Biochemist: The target is an Ada DNA repair metal-binding domain-containing protein from Pseudomonadota, and the binder is an antibody Fv.

Target sequence: MPIEDPSCEDPARLWRAVQTRDRTQDGAFVYGVRTTGIYCRPSCPSRLALRQHVTFHSDWIAAEADGLRACLRCRPREGTQAKS

Starting design: VH: EVQLVESGAEVKKPGASVKVSCKASGYTSTDYFMHWVRQAPGQRLEWMGWINPEKGGTKYSQKFQDRVTITRDTSASTAYMELSSLRSEDTAIYYCAREYGDEEDELYPYGYGYIEYWGQGTLVTVSS VL: QSALTQPASVSGSPGQSITISCTGTSSDIGFTDYVSWFQQHPGKAPKLMLYDVSKRASGVSSRFSGSKSGNTASLTISGLQAEDEADYYCSSLDKNYRWVFGGGTKLTVL

A model of the two together, with the target as the first chain:
């Protein structure tokens, strides 16, 4: 049976990218921390938040629409391509 | 050492606007969010909003969003708060205050949510 | 929007311990650990004492401690000294990512 699109929006995959600070995923998504109101790039060097507080967003525009603000350590707006 | 120096006291009439400045020194101003907080005589502290000094984005309290504008001049390391349509109840001390992150606790990146360094305050008096 | 609720005043004698409460809701104190306490002496700007509920700011005496349970944060000052006489404010981030302050508590050292 053909596999439907396997690529996107699997939270477990996105979380693994954050846990490993996978720089290859910078620009593919950003993650927010609901208890701080801050969003970061996947490779952010900050200590990991608890998974239960983490949200995933397709880009920085979506994160800011939800009221999150950019981490000034990892600067997730710089070098981030918006998906088309 | 971190210093935030605000502009001098002002006397305004009802209906006017005021623009308070806050010049930062002793740190890189684009690395930290700047807040504005006011305190009327004998009253509580009221949060007015913040600015991302690098990108210029802002967030305002619901109470002030229709009358407050927070801006910055990155080259002068200076933030500004402008409050329009002044009323007598706007008589207060207006503080700028910089966010800080505990560098020893890497859980919280730079510019996260606790306010540490305060300006000296600017008294704005609104009277007819 | 809403203020956090603090007692208007508390008092204590030198050497005693006192506790100041700060009560909010599940949309602020109960929502986040971004809870701070500020000390303000007359004519001065506020000074950060505690952040993240219980962490002391640089140079703050270990006599100052903080805790949180449910929707209430608490500041405890042990070994009360005359210089502790001041106004104390709590603050919190809320669910809309705005900051709210408590109404303030005047501490008198008798």
């Amino acid at each position: 049976m053909p596999i439907e699109d396997p690529s996107c929006e699997d939270p477990a995959r996105l979380w693994r990218a954050v846990q490993t600070r996978d720089r290859t995923q910078d620009g593919a998504f950003v993650y927010g921390v609901r208890t701080t109101g801050i969003y970061c790039r996947p490779s952010c060097p900050s200590r990991l938040a608890l998974r239960q507080h983490v949200t995933f967003h397709s880009d920085w525009i979506a994160a800011e629409a939800d009221g999150l603000r950019a981490c000034l350590r990892c600067r997730p707006r710089e070098g981030t391509q918006a998906k088309s | 050492e971190v210093q935030l120096v605000e502009s001098g006291a002002e006397v305004k009439k009802p209906g006017a606007s005021v623009k308070v400045s806050c010049k930062a020194s002793g740190y890189t101003s684009t690395d930290y969010f700047m807040h504005w907080v006011r305190q009327a005589p004998g009253q509580r502290l009221e949060w007015m909003g913040w600015i991302n000094p690098e990108k210029g984005g802002t967030k305002y309290s619901q109470k002030f969003q229709d009358r407050v504008t927070i801006t910055r001049d990155t080259s002068a390391s200076t933030a500004y708060m402008e409050l329009s349509s002044l009323r007598s109840e706007d008589t207060a001390i207006y503080y700028c205050a910089r966010e800080y992150g505990d560098e020893e606790d890497e859980l919280y990146p730079y510019g996260y949510g606790y306010i540490e360094y305060w300006g000296q305050g600017t008294l704005v008096t609104v009277s007819s | 929007q809403s203020a956090l609720t603090q007692p208007a005043s508390v008092s204590g004698s030198p050497g005693q311990s006192i506790t100041i409460s700060c009560t909010g809701t599940s949309s602020d104190i109960g929502f986040t650990d971004y809870v701070s306490w500020f000390q303000q002496h007359p004519g001065k700007a506020p000074k950060l004492m505690l952040y993240d509920v219980s962490k002391r700011a640089s140079g703050v005496s270990s006599r100052f401690s903080g805790s949180k349970s449910g929707n209430t944060a608490s500041l405890t000052i042990s070994g009360l000294q005359a210089e502790d006489e001041a106004d104390y404010y709590c603050s919190s981030l809320d669910k809309n990512y705005r900051w709210v302050f408590g109404g303030g508590t005047k501490l008198t050292v008798l």

What is the site like?

Structural biologist: It is mostly loops and rich in arginine, centring on target R34 to I38, P45 to R47 and G67 to E78. The structures and outcomes here are all computed, so experiments might tell a different story. Antibody residues carry VH or VL, with sequential numbering along each chain.

Biochemist: How do VH D105G, VH Y110S and VL Y97D change affinity?

Structural biologist: They are predicted to lower it sharply. Originally, VH Y110 lies against target L72 and R73, while VL Y97 covers target G37, G67 and L68. VH D105 has no stable partner. The candidate has no reliable placement, plausibly because two aromatic contacts disappear.

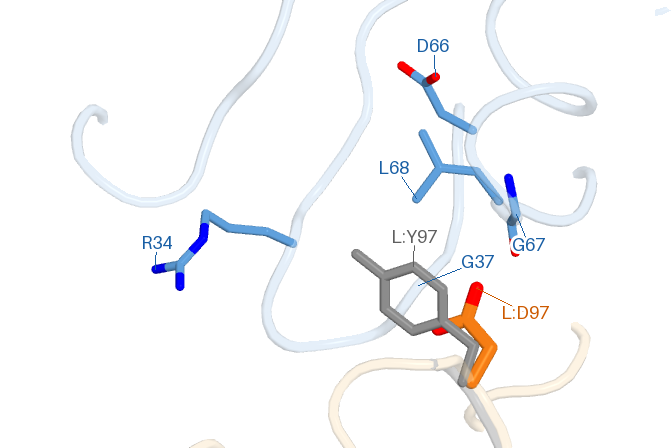
VL Y97D, old side chain gray and new orange, with target R34, G37, G67 and L68 in blue. Throughout, dashed lines are the polar contacts of just the one model drawn; the discussion ignores those that don't recur across predictions.

Biochemist: Do VH W50E, VH L107Q and VL T32L favour or disfavour binding?

Structural biologist: They strongly disfavour predicted binding. They remove a ring from beside target R69, a leucine from beside target R47 and a hydroxyl bonded to the backbone of target T35. No convincing complex emerges, and any of these losses could matter.

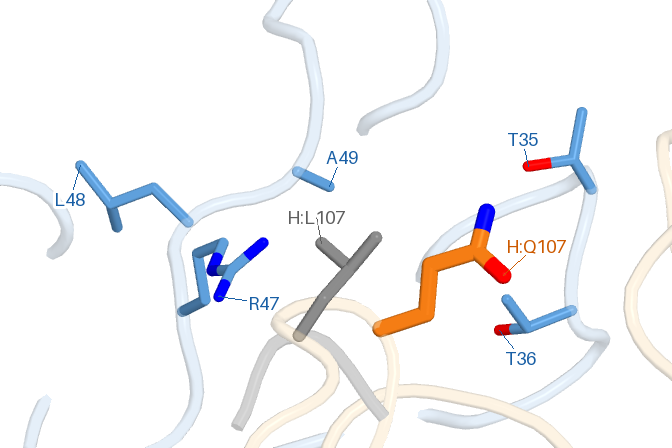
VH L107Q with target R47, L48 and A49.

Biochemist: What follows from VH D102W with VH P109Y?

Structural biologist: Decline, as modelled. The proline rests on target S46 and C71, whereas the bulkier tyrosine only grazes target L72, and the antibody shifts. Neither residue at VH 102 finds a lasting partner.

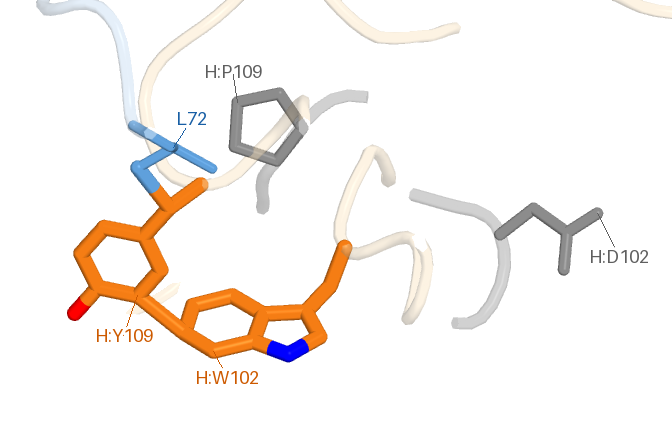
VH P109Y and VH D102W with target L72.

Biochemist: Would VH G57E with VH Y110S outcompete the current lead?

Structural biologist: No, it is expected to lose badly. VH G57 makes no consistent contact, but serine at VH 110 gives up the ring against target L72 and R73. That may be why the candidate cannot be placed reliably.

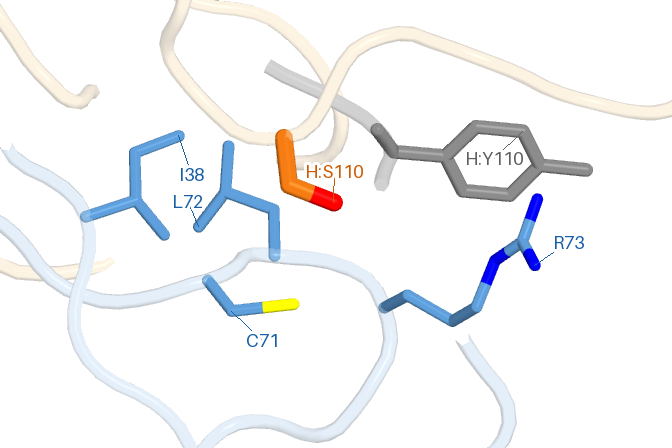
VH Y110S with target I38, C71, L72 and R73.

Biochemist: What do VH E99Q and VH G113R do to affinity?

Structural biologist: Predicted affinity falls steeply. VH E99 forms a salt bridge with target R69, which VH G113 just brushes. Neutralising the acid while adding a positive charge nearby could repel that arginine, though the new arrangement is unresolved.

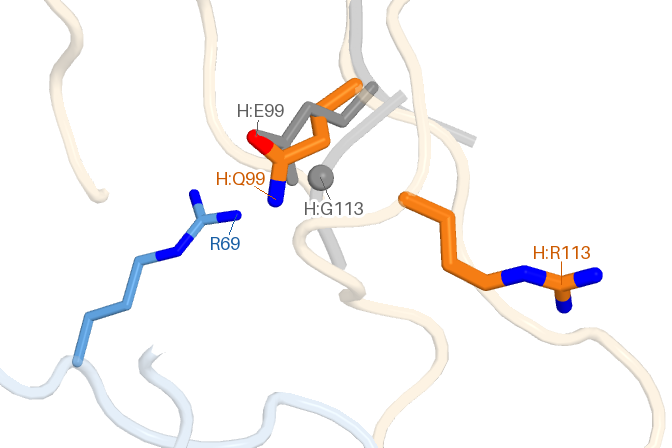
VH E99Q and VH G113R with target R69.

Biochemist: Is binding favoured or disfavoured by VH D31L, VH F33W and VH K59Q?

Structural biologist: Heavily disfavoured, in the prediction. Leucine cannot keep the aspartate's salt bridge to target R75, and tryptophan may crowd the phenylalanine's place against target R69 and L72. The lysine only skims target G67. Without a dependable structure, the causes stay entangled.

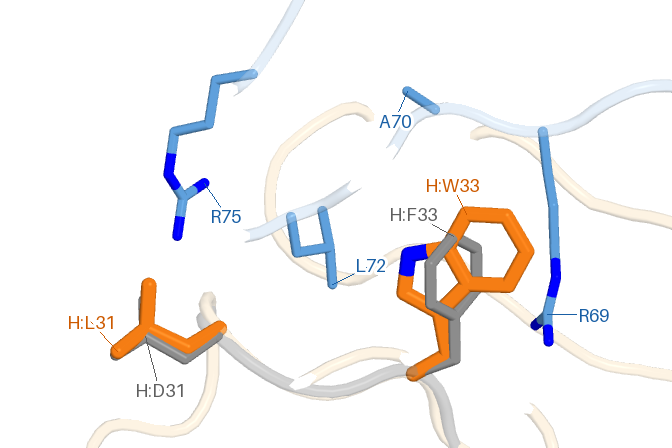
VH F33W and VH D31L with target R69, L72 and R75.

Biochemist: Give me a verdict on VH K55I with VL Y97W.

Structural biologist: Decline, predicted to be large. The lysine scarcely reaches target R77 and E78, but the tyrosine hydrogen-bonds to the backbone of target R34. A larger ring may not reproduce that geometry, although no trustworthy docking is available to show it.

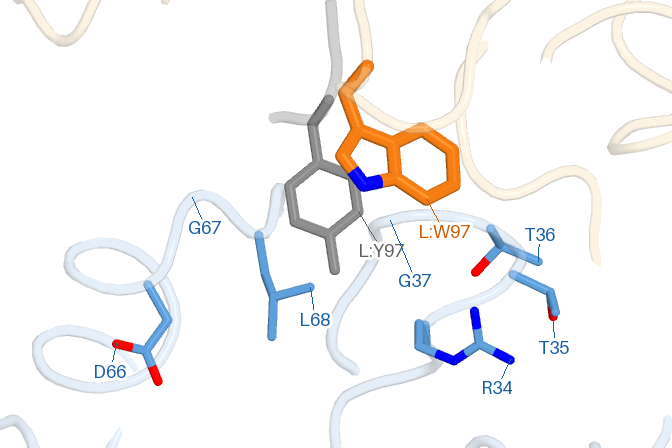
VL Y97W with target R34, G37, G67 and L68.

Biochemist: Would VH W50Q, VH D105Y and VH Y110Q together beat the current lead?

Structural biologist: No, the prediction puts them far behind, so the starting design stays. Flexible, polar glutamines replace rings lying on target R69, L72 and R73. A new ring at the previously unengaged VH 105 apparently cannot compensate, and the binding mode is undefined.

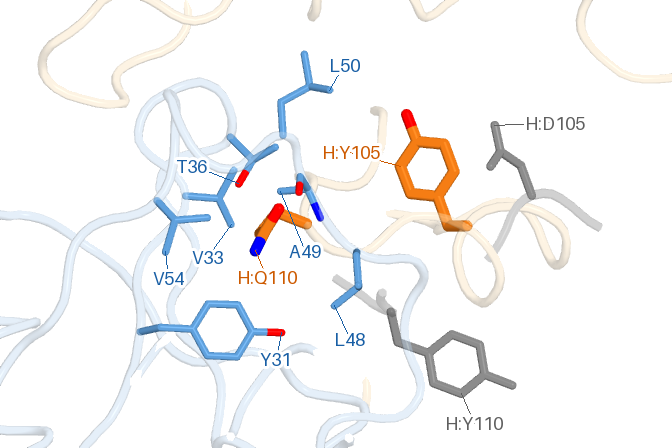
VH Y110Q and VH D105Y with target Y31, V33, T36 and L48.

Biochemist: How does affinity respond to VH L107I, VL Y97N and VL W99Y?

Structural biologist: It drops greatly, as computed. The substitutions reshape the side chain against target R47, remove the ring over target G37 and shrink the one beside target R69. Poorer packing could explain why no clear orientation emerges.

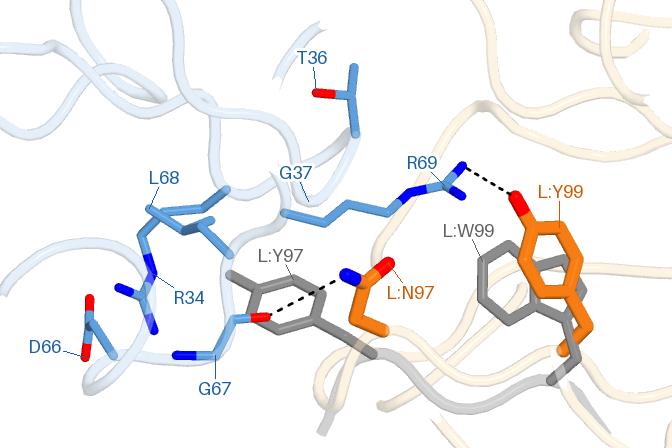
VL Y97N and VL W99Y with target R34, G37 and R69.

Biochemist: Do VH D102W, VH P109Y and VH G113A favour or disfavour binding?

Structural biologist: They favour predicted binding, and this candidate becomes the current lead. VH W102 meets target R73, where the aspartate had no partner; an indole suits arginine's flat, charged end. VH Y109 trades the proline's packing for a backbone hydrogen bond to that arginine.

The first two substitutions fare worse without VH G113A, so the alanine makes the difference in this combination. Like the glycine, it hardly touches target R69, so its contacts do not explain why. Perhaps it restricts the shape of CDR-H3.

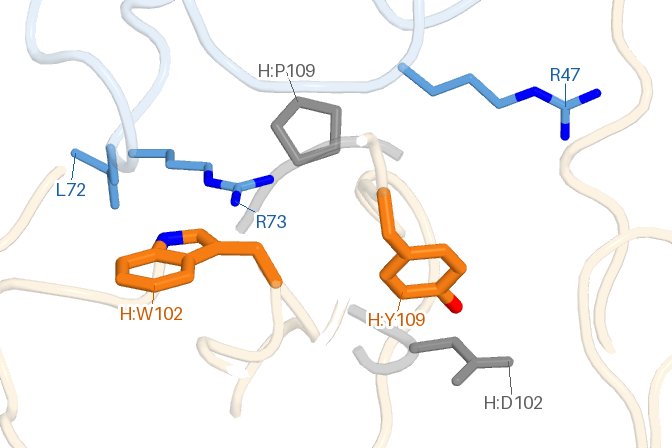
VH P109Y and VH D102W with target R47, L72 and R73.

Biochemist: Which word sums up VH E54H, VH Y109P and VL Y97D?

Structural biologist: Decline, and a steep one by prediction. Histidine forfeits the salt bridge to target R75, proline may distort the backbone bonded to target R73, and aspartate removes the ring spanning target R34 to G37. The new contacts cannot be assigned with confidence.

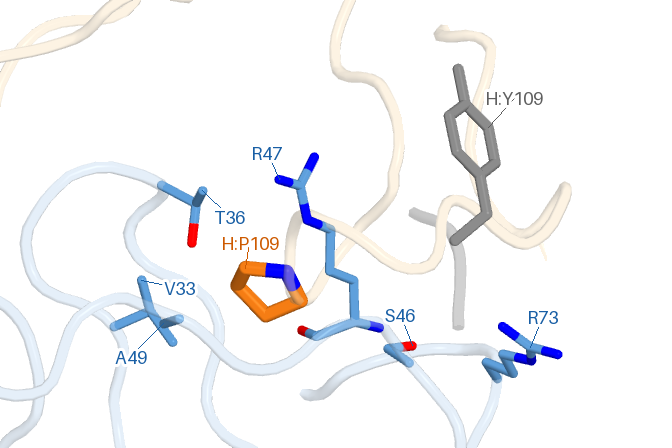
VH Y109P with target S46, R47 and R73.

Biochemist: Would VH F33Y with VL Y97H outcompete the current lead?

Structural biologist: Yes, it is predicted to, and both carry forward. VH Y33 keeps the packing against target R69 and L72 and adds a hydrogen bond to the backbone of target A70. VL H97 packs less widely than tyrosine but bonds to the backbones of both target R34 and G67. Either polar ring could be responsible.

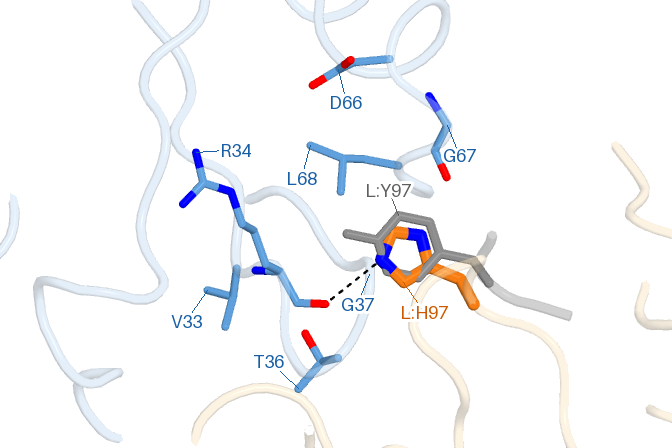
VL Y97H with target R34, G37 and G67.

Biochemist: How do VH Y108G and VL L93V change affinity?

Structural biologist: They lower modelled affinity greatly. VH Y108 shares a backbone hydrogen bond with target R47, which glycine scarcely reaches, perhaps because the loop loosens. The shorter valine also loses the leucine's contact with target T36.

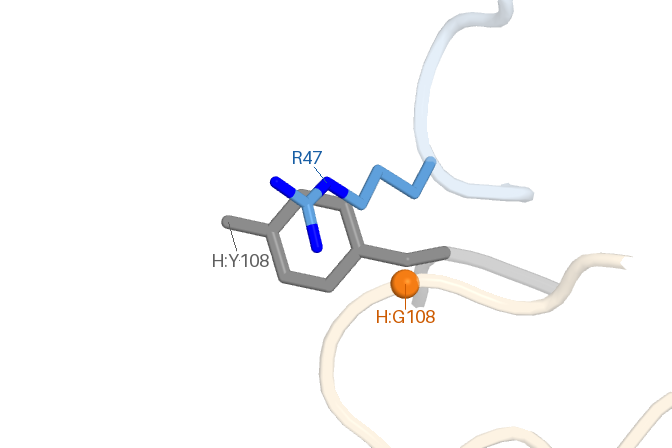
VH Y108G with target R47.

Biochemist: Do VH K55S, VH G111P and VL T32S work for or against binding?

Structural biologist: For it, in the prediction, and all three join the current lead. The contacts offer little explanation: VH S55 gives up a salt bridge to target E78, and VL S32 swaps a hydrogen bond to target T35 for packing. VH P111 only grazes target T36, but replacing an unengaged glycine might usefully stiffen the loop.

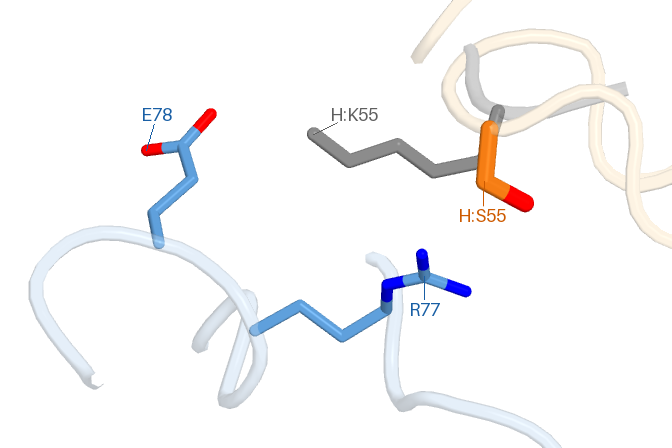
VH K55S with target R77 and E78.

Biochemist: And a verdict on VH Y33I with VH Y109P?

Structural biologist: Decline, computed to be severe. Isoleucine lacks the ring against target R69 and L72 and the hydroxyl for target A70. VH Y109 now pairs its backbone with that of target R47, which proline, lacking an amide hydrogen, may prevent. No credible complex results.

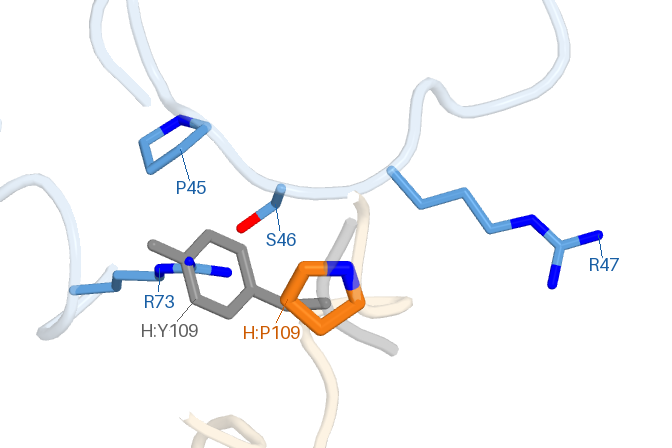
VH Y109P with target P45, S46, R47 and R73.

Biochemist: Which design is best overall?

Structural biologist: The one carrying VH F33Y, K55S, D102W, P109Y, G111P and G113A, with VL T32S and Y97H. Its predicted binding is far better than the starting design's, with moderate confidence in the interface.

Final design: VH: EVQLVESGAEVKKPGASVKVSCKASGYTSTDYYMHWVRQAPGQRLEWMGWINPESGGTKYSQKFQDRVTITRDTSASTAYMELSSLRSEDTAIYYCAREYGWEEDELYYYPYAYIEYWGQGTLVTVSS VL: QSALTQPASVSGSPGQSITISCTGTSSDIGFSDYVSWFQQHPGKAPKLMLYDVSKRASGVSSRFSGSKSGNTASLTISGLQAEDEADYYCSSLDKNHRWVFGGGTKLTVL

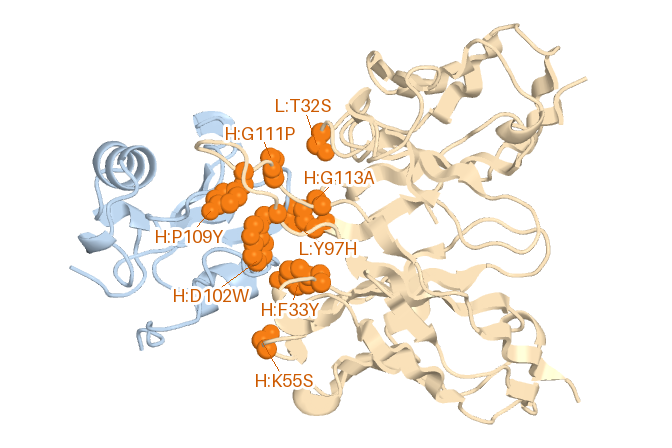
The final complex, with the target pale blue, the binder pale orange and the substituted side chains as orange spheres.

Biochemist: So what does this target want from a binder?

Structural biologist: The predictions favour acids and aromatic rings around its arginines. VH E99, VH Y33 and VH W50 surround target R69, VH D31 and VH E54 pair with target R75, and VH W102 lies against target L72 and R73.

They also favour hydrogen bonds to its exposed backbone, from polar rings at VH 33 and VL 97 and from the main chain of VH Y109. VL F31, VL Y34 and VL L93 supply aromatic or aliphatic cover around target T35 and T36. Alanine at VH 113, and possibly proline at VH 111, may help by shaping CDR-H3.

The predictions discourage neutralising those acids, replacing contacting rings with small or flexible side chains, and restoring proline at VH 109. Bigger is not automatically better either, since candidates with tryptophan at VH 33 or VL 97 fare poorly. Because the substitutions come in groups, these preferences for single positions remain inferences.